The target is a DUF4352 domain-containing protein from Mesonia, possibly a single domain of it: MKKLVYLFLGLSLVFVSCSKDDDGGDGGSAAEGQLKATVDGNSFSSMEIATTAVEQTAGGMTTILIQGSNVDGKGISITISGFDGVGTYDLGGGANIYSTAIYTEANINDPMNSKTWVAPYDETVAGKVKISEKTDAKIKGTFSFKAKDEENGTFKEISSGSFNVSF

The starting design is a 78-residue minibinder: MDLKELIKKSNKKKLKSFKEYQQKSGGDTPSRSELIKFNKEHHKYNLLITLKPKLENGEEEGEEKKKKKKKKKKKKKK

The predicted pose of the binder on its target:
Amino acid sequence: MKKLVYLFLGLSLVFVSCSKDDDGGDGGSAAEGQLKATVDGNSFSSMEIATTAVEQTAGGMTTILIQGSNVDGKGISITISGFDGVGTYDLGGGANIYSTAIYTEANINDPMNSKTWVAPYDETVAGKVKISEKTDAKIKGTFSFKAKDEENGTFKEISSGSFNVSF
Amino acid sequence: MDLKELIKKSNKKKLKSFKEYQQKSGGDTPSRSELIKFNKEHHKYNLLITLKPKLENGEEEGEEKKKKKKKKKKKKKK
Repeated sequence: MKKLVYLFLGLSLVFVSCSKDDDGGDGGSAAEGQLKATVDGNSFSSMEIATTAVEQTAGGMTTILIQGSNVDGKGISITISGFDGVGTYDLGGGANIYSTAIYTEANINDPMNSKTWVAPYDETVAGKVKISEKTDAKIKGTFSFKAKDEENGTFKEISSGSFNVSF
Repeated sequence: MDLKELIKKSNKKKLKSFKEYQQKSGGDTPSRSELIKFNKEHHKYNLLITLKPKLENGEEEGEEKKKKKKKKKKKKKK
């Protein structure tokens, strides 16, 4: 029978953890002025004129907000609270409620029917943002998260996210 | 004001409101539900102005700026 196959599968899992994932080494695949991702398996790409970043430093804390949207009223917004350089920032985890990511589907013809999914939505880590480059002029990075629509309990999986955005 | 600058202005205002919230609470953590509502309404607003920029794209703000130029100063040539 197939008992040896099960043993080899277990060993394979151990080796996978030894490699460095390089998903954030070069800041992802987004072009200048673009934020892109996969939303529940569907491609999302922002339009350049609706893709921006802003930064505020107050009381020794730096907050960065990156946003991109398209003509269909779909958009992604990412807030990093406590930015301190290149690195990985968790969305959620315990008392961490200020670093957030949002996916929204606005309905221009019926604004009350607009839908929003937010991360974090509980005490667990809902995702991450990896910043690979930050200057006074631009920010580059990657992201992924799972978000919840609190009104109806549905979820969205945002994967393969990247941005290359000017301030 | 173009669309990108309008969105930046909205987002900067959000960041200032968020900081004010933290300072007013005196160290109290806002509830997750309050933060979700705040973030949701702001992001929905930003997307709606992307689709219909006339709501905020300078019709009323442009008139405010025109009113602020109240003083024409004679050029002093010295």

The site is a face of beta strands and their adjoining loops. The binder's first helix runs across target Ile49, Val54 and Leu65 toward Tyr98, while its second covers target Ile97, Ile102, Thr104 and Ile108. The structures and binding outcomes here are all predictions, with no experimental measurements behind them. Each candidate is built from, and compared with, the incumbent, the best design so far.

Does p.Asp28Glu + p.Asn46Leu strengthen or weaken the complex?

It is predicted to weaken it greatly. Binder loop residue Asp28 has no steady partner, but Asn46 in the second helix hydrogen-bonds to target Gln67, which a leucine side chain cannot do. That loss is a plausible cause, though the substitutions come together and the candidate cannot be placed reliably.

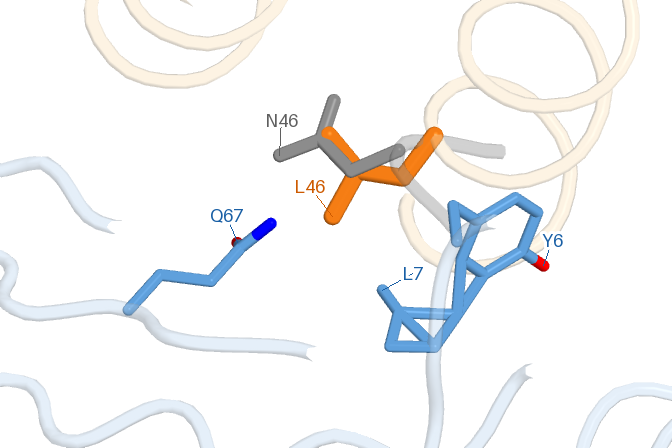
Binder p.Asn46Leu, with the old side chain gray, the new one orange, and target Tyr6, Leu7 and Gln67 blue. Here and below, any dashes link polar atoms that lie close in one sampled model; the discussion ignores those that don't recur across predictions.

Can p.Lys19Arg + p.Pro30Asp be regarded as beneficial?

No, it is predicted to be detrimental. Binder Lys19 in the first helix touches target Ala58, and loop residue Pro30 rests against target Tyr98. Aspartate may suit that aromatic neighbor less than a rigid, nonpolar ring does, but the new binding mode is uncertain.

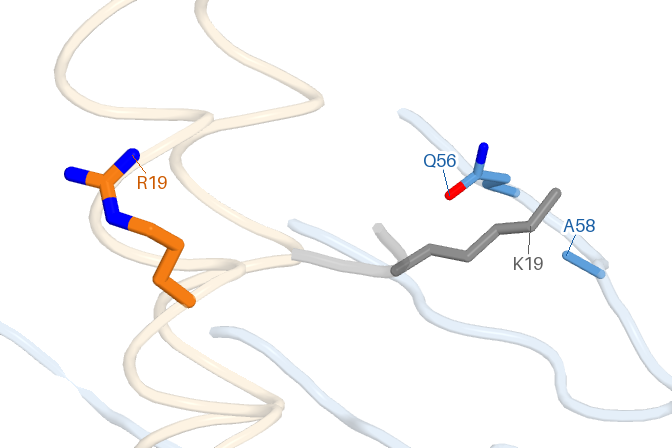
Binder p.Lys19Arg, overlaid on the earlier pose, with target Gln56 and Ala58.

How is binding affected by p.Leu35Asn?

Hardly at all in the prediction, so the incumbent stays. In the binder's second helix, Leu35 lies against target Ile97 and Tyr98. Asparagine keeps Tyr98, loses Ile97 and hydrogen-bonds to target Thr100. Tyr98 also loses binder Gln22 but gains hydrogen bonds with binder Thr29 and the Pro30 backbone. New polar contacts seem to offset lost packing.

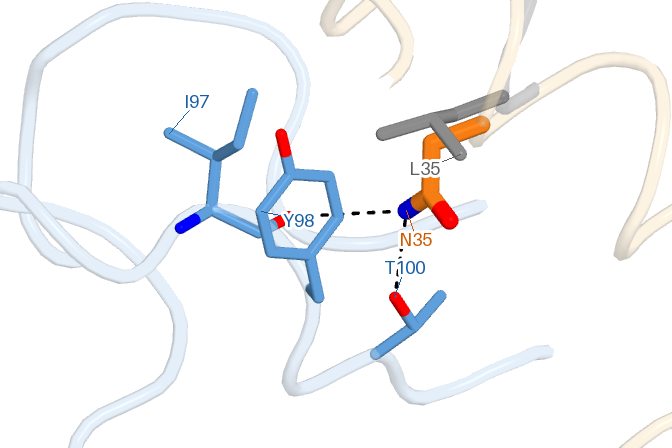
Binder p.Leu35Asn with target Ile97, Tyr98 and Thr100.

Which binds more tightly, the p.Leu3Lys candidate or the incumbent?

The incumbent is expected to. Leu3, early in the binder's first helix, nestles against target Ile49, whereas lysine only grazes it. Binder Lys14 and Leu15 gain contacts, but apparently these cannot replace the hydrophobic pairing.

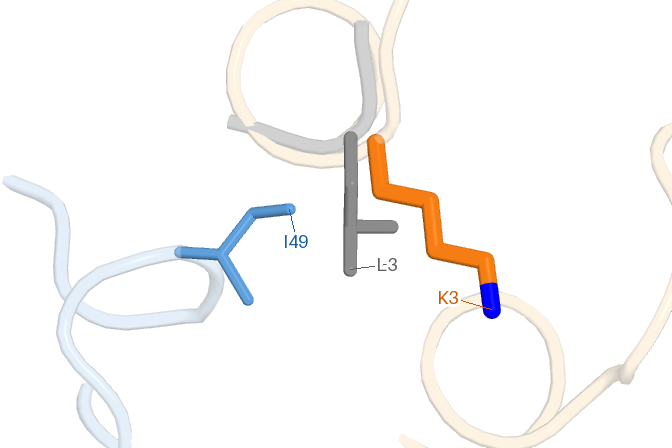
Binder p.Leu3Lys with target Ile49.

Is p.Leu15Val + p.Lys52Pro a gain, a loss or a wash?

A predicted loss. Binder Leu15 in the first helix meets target Gln56 and Thr63, while Lys52, just beyond the second helix, brushes target Ile108. Valine may lack reach, and proline may strain the backbone; no dependable structure emerges to distinguish these explanations.

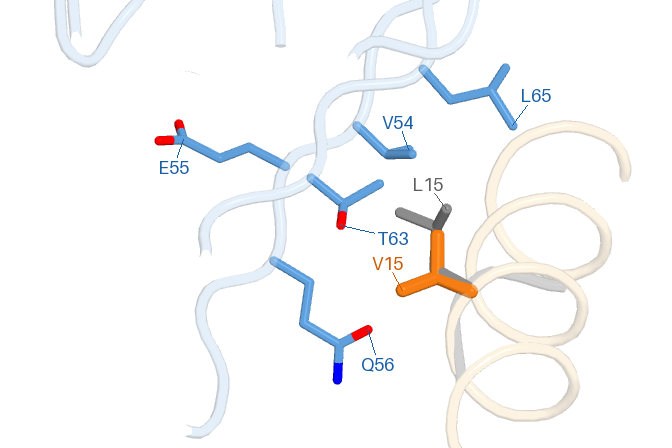
Binder p.Leu15Val with target Val54, Glu55, Gln56, Thr63 and Leu65.

Does p.Lys8Glu + p.Lys52Arg raise, lower or preserve binding?

It lowers predicted binding sharply. Binder Lys8 lies across target Thr52 and Val54 and hydrogen-bonds to the backbone of target Phe167. Glutamate reverses the charge and cannot donate that bond, making it a likelier cause than the conservative substitution near target Ile108. The candidate's own contacts remain unresolved.

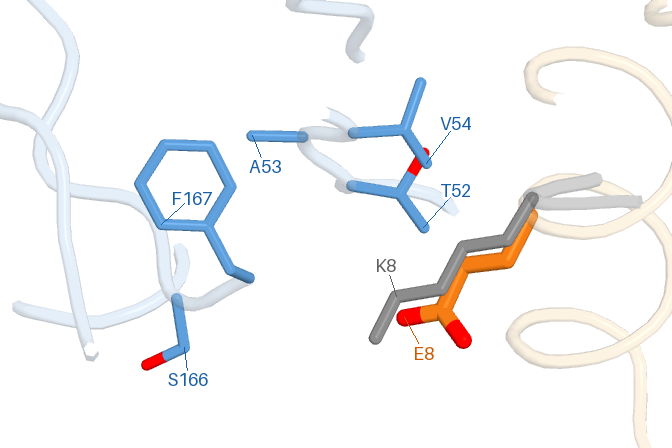
Binder p.Lys8Glu with target Thr52, Val54 and Phe167.

Is the complex stronger or weaker with p.His43Gln + p.Asn46Glu?

Weaker, as modelled. Binder His43 spans target Gly75, Ile76, Ser77 and Ile102 and hydrogen-bonds to Thr104. Glutamine lacks its flat ring, and Glu46 puts a charge where a neutral amide meets target Gln67. Either could unsettle the second helix's fit, though the new placement is unclear.

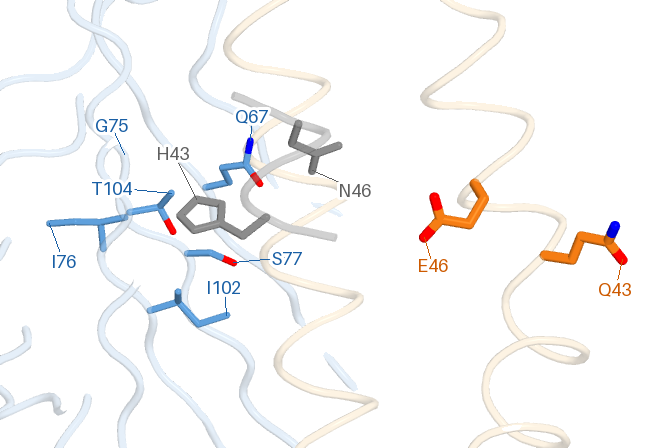
Binder p.His43Gln + p.Asn46Glu, overlaid on the earlier pose, with target Gln67, Ser77, Ile102 and Thr104.

Is p.Gln22Arg + p.Lys40Ala beneficial for engaging the target?

Yes, it is predicted to be, and this candidate becomes the incumbent. Binder Arg22 keeps glutamine's contact with target Tyr98. In the second helix, Ala40 still touches target Thr116 but gives up lysine's salt bridge to Glu151. Binder Leu3 gains target Ala50 and binder Thr29 gains Tyr98, while binder Lys4 loses target Thr52. The salt bridge appears dispensable, although neither substitution can be credited alone.

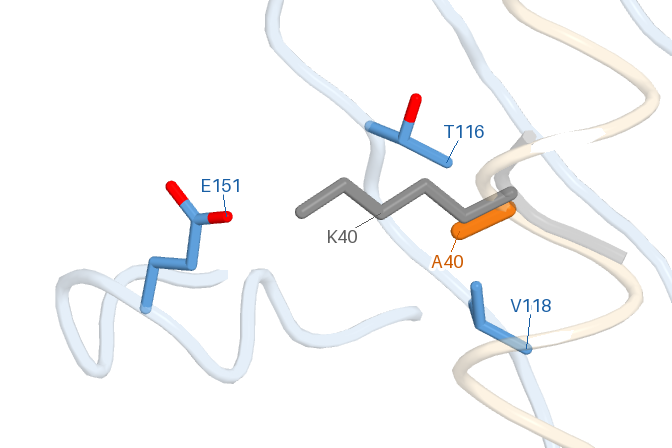
Binder p.Lys40Ala with target Thr116, Val118 and Glu151.

How does p.Gly27Lys + p.Leu55Arg affect binding?

Positively in the prediction, and both substitutions carry forward. Neither binder position, in a loop and the third helix respectively, holds a steady target contact before or after. Elsewhere, binder Leu15, Arg22 and Lys52 gain target Leu65, Met61 and Ile108, respectively, while Thr29 slips from target Tyr98. The benefit may be indirect, since local contacts do not explain it.

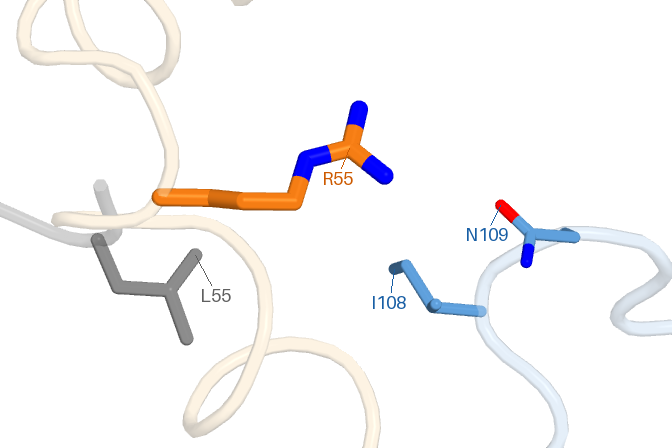
Binder p.Leu55Arg, with the old binder overlaid on the new pose, and target Ile108 and Asn109.

Between the p.Tyr21Phe + p.Asn39Val candidate and the incumbent, which binds more tightly?

The incumbent, by a wide predicted margin. Binder Tyr21 only skims target Tyr98, and Asn39 sits against target Ile102. Phenylalanine removes a hydroxyl, while beta-branched valine may fit the second helix poorly. Without a trustworthy pose, the cause stays open.

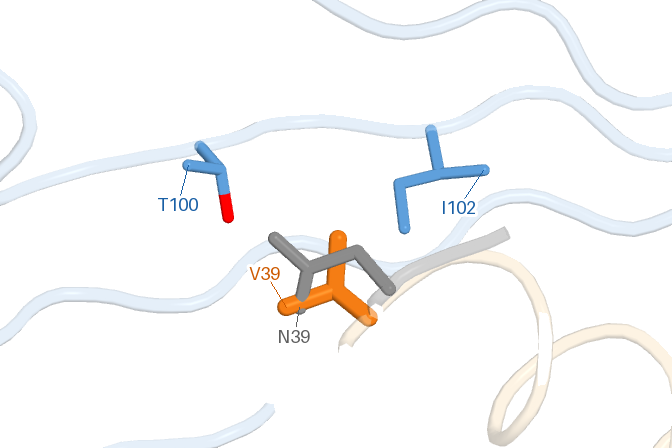
Binder p.Asn39Val with target Thr100 and Ile102.

A quick check on p.Lys16Val: gain, loss or wash?

A large predicted loss. Binder Lys16 scarcely reaches target Gln56, so contacts do not account for this, and the candidate has no convincing placement. Valine's low helix propensity may destabilize the first helix.

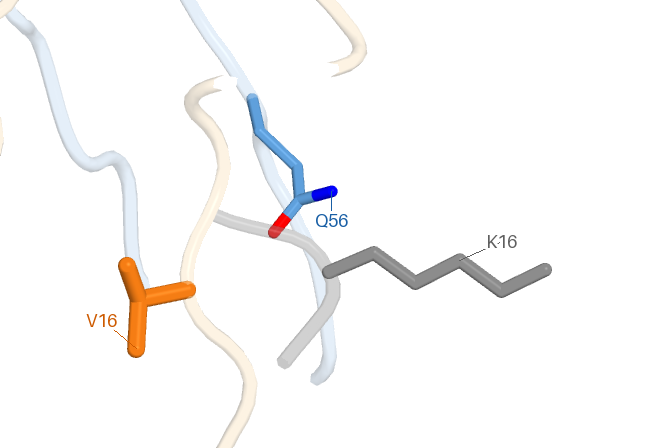
Binder p.Lys16Val, overlaid on the earlier pose, with target Gln56.

Is binding raised, lowered or preserved by p.Leu15Gln + p.Arg22Lys?

Computed binding is greatly lowered. Binder Leu15 covers target Val54, Gln56, Thr63 and Leu65; polar glutamine keeps only Gln56. Binder Arg22 touches target Met61 and Tyr98 and hydrogen-bonds to Thr63, whereas lysine holds none of them. Both losses probably matter, even though binder Lys12 picks up Gln56.

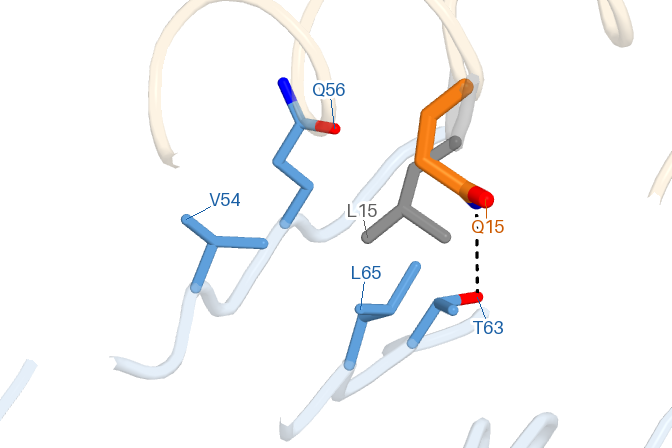
Binder p.Leu15Gln with target Val54, Gln56, Thr63 and Leu65.

Does p.His43Ala + p.Lys44Glu strengthen or weaken the complex?

It weakens the modelled complex. Of the broad target patch under binder His43, alanine retains only Ile102, and the hydrogen bond to Thr104 disappears. Binder Glu44 keeps lysine's contact with target Ser114 and adds a hydrogen bond to it. That and new contacts from binder Ile7 and Leu47 seem insufficient to replace the ring.

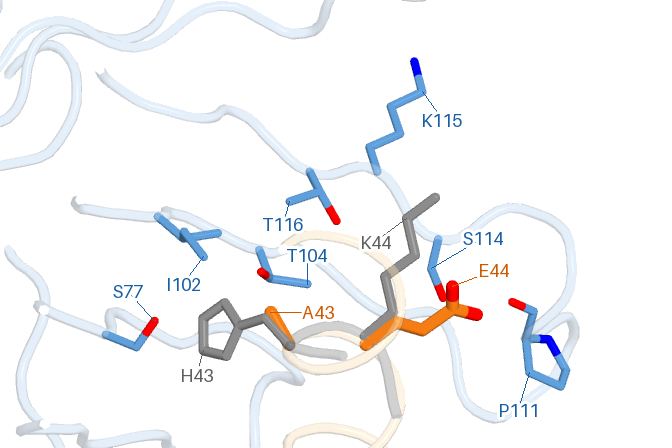
Binder p.His43Ala + p.Lys44Glu with target Ser77, Ile102, Thr104 and Ser114.

Can p.Leu35Tyr be considered beneficial?

No, it is expected to be detrimental. Binder Tyr35 keeps target Ile97 and Tyr98, adds Thr100 and hydrogen-bonds to the Tyr98 backbone, while binder Ile36 gains target Glu150. These additions do not explain the decline. Given asparagine's earlier tolerance here, bulk may be the problem.

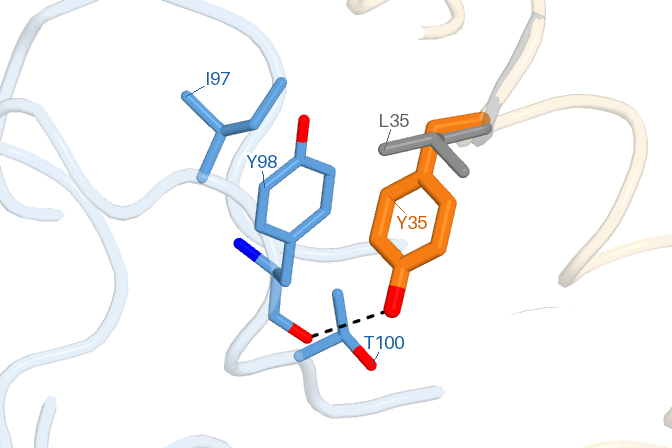
Binder p.Leu35Tyr with target Ile97, Tyr98 and Thr100.

What does p.Thr29Lys do to binding?

It improves predicted binding and joins the incumbent. Binder loop residue Thr29 lightly touches target Tyr98, and lysine has no lasting partner, so contacts offer no explanation. Longer-range attraction to the target's acidic residues is one possibility.

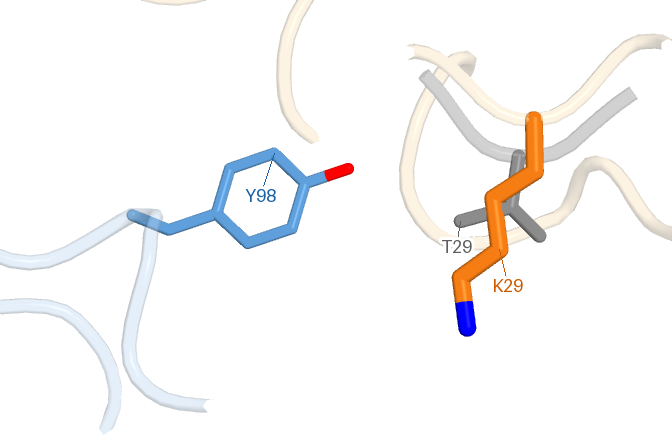
Binder p.Thr29Lys with target Tyr98.

Which holds the target more tightly, the p.Lys14Gln + p.Asn39Val candidate or the incumbent?

The incumbent is predicted to, by far. Binder Lys14 leans on target Leu65, which glutamine hardly reaches, while Val39 keeps asparagine's contact with target Ile102. Binder Leu3, Tyr21 and Leu47 lose target Ala50, Tyr98 and Lys74, respectively, suggesting a wider shift. Val39 again accompanies a large decline, but is not tested alone.

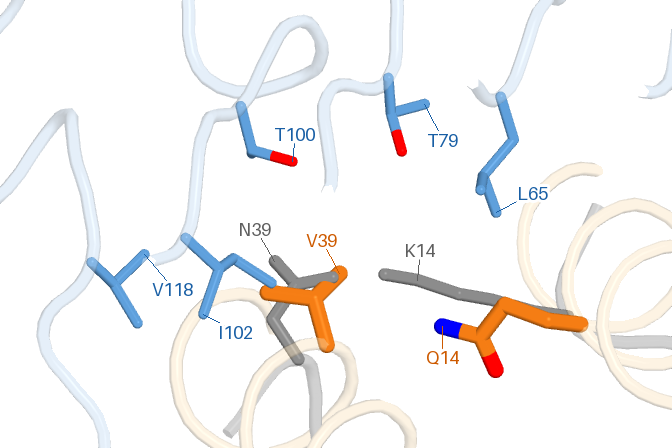
Binder p.Lys14Gln + p.Asn39Val with target Leu65, Thr79, Thr100, Ile102 and Val118.

Does p.Asn11Ser + p.Leu51Ala amount to a gain, a loss or a wash?

A heavy computed loss. Binder Ser11 still meets target Val54 and Leu65 but lacks asparagine's hydrogen bond to Gln67. At the second helix's end, Ala51 only grazes target Val71, Gly73 and Ile108, which leucine covers. Binder Leu3 and Tyr21 also lose target Ala50 and Tyr98. Both new side chains may be too short.

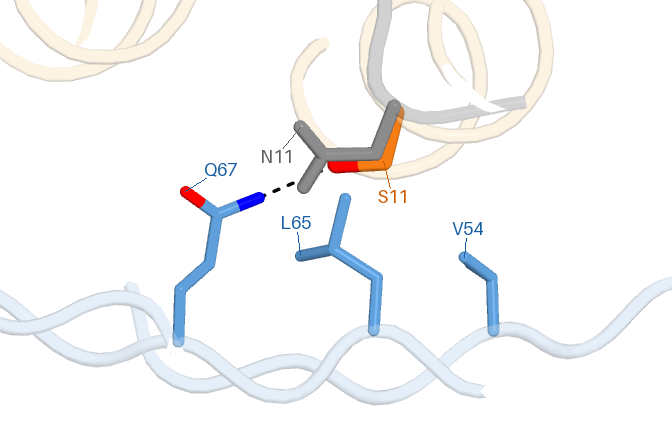
Binder p.Asn11Ser with target Val54, Leu65 and Gln67.

Which design comes out best overall?

The one carrying p.Gln22Arg + p.Gly27Lys + p.Thr29Lys + p.Lys40Ala + p.Leu55Arg. It is predicted to bind far better than the start, with a confidently modelled interface.

Its sequence is: MDLKELIKKSNKKKLKSFKEYRQKSGKDKPSRSELIKFNAEHHKYNLLITLKPKRENGEEEGEEKKKKKKKKKKKKKK

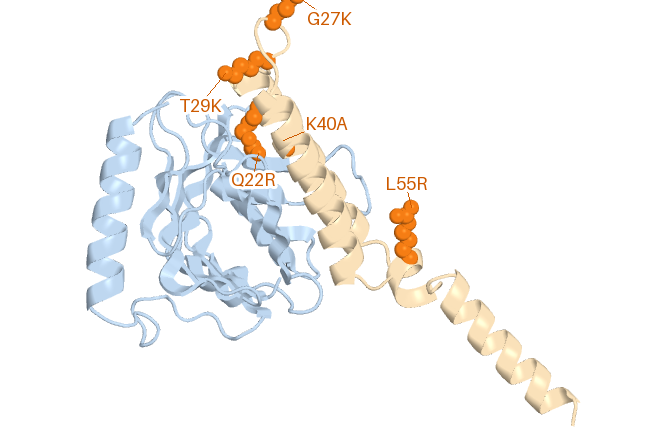
The final complex, with the target pale blue, the binder pale orange and the substituted side chains as orange spheres.

What does this target want from a binder?

The predictions favor two helices with leucines on the target's nonpolar patches: binder Leu3 on target Ile49, Leu15 on Val54 and Leu65, and Leu51 on Val71 and Ile108. They also favor well-placed polar groups: binder Lys8 at the target's Phe167 backbone, Asn11 and Asn46 at Gln67, Arg22 by Met61 and Tyr98, and the His43 ring over Ile102 and Thr104. Most of these preferences are inferred from paired substitutions.

Binder position 35 accepts leucine or asparagine, alanine suffices at 40, and basic residues at 27, 29 and 55 accompany better predicted binding without steady contacts. The predictions argue against shortening the anchoring leucines or making them polar, removing the His43 ring, or placing glutamate at 8, tyrosine at 35, or valine at 16 and probably 39.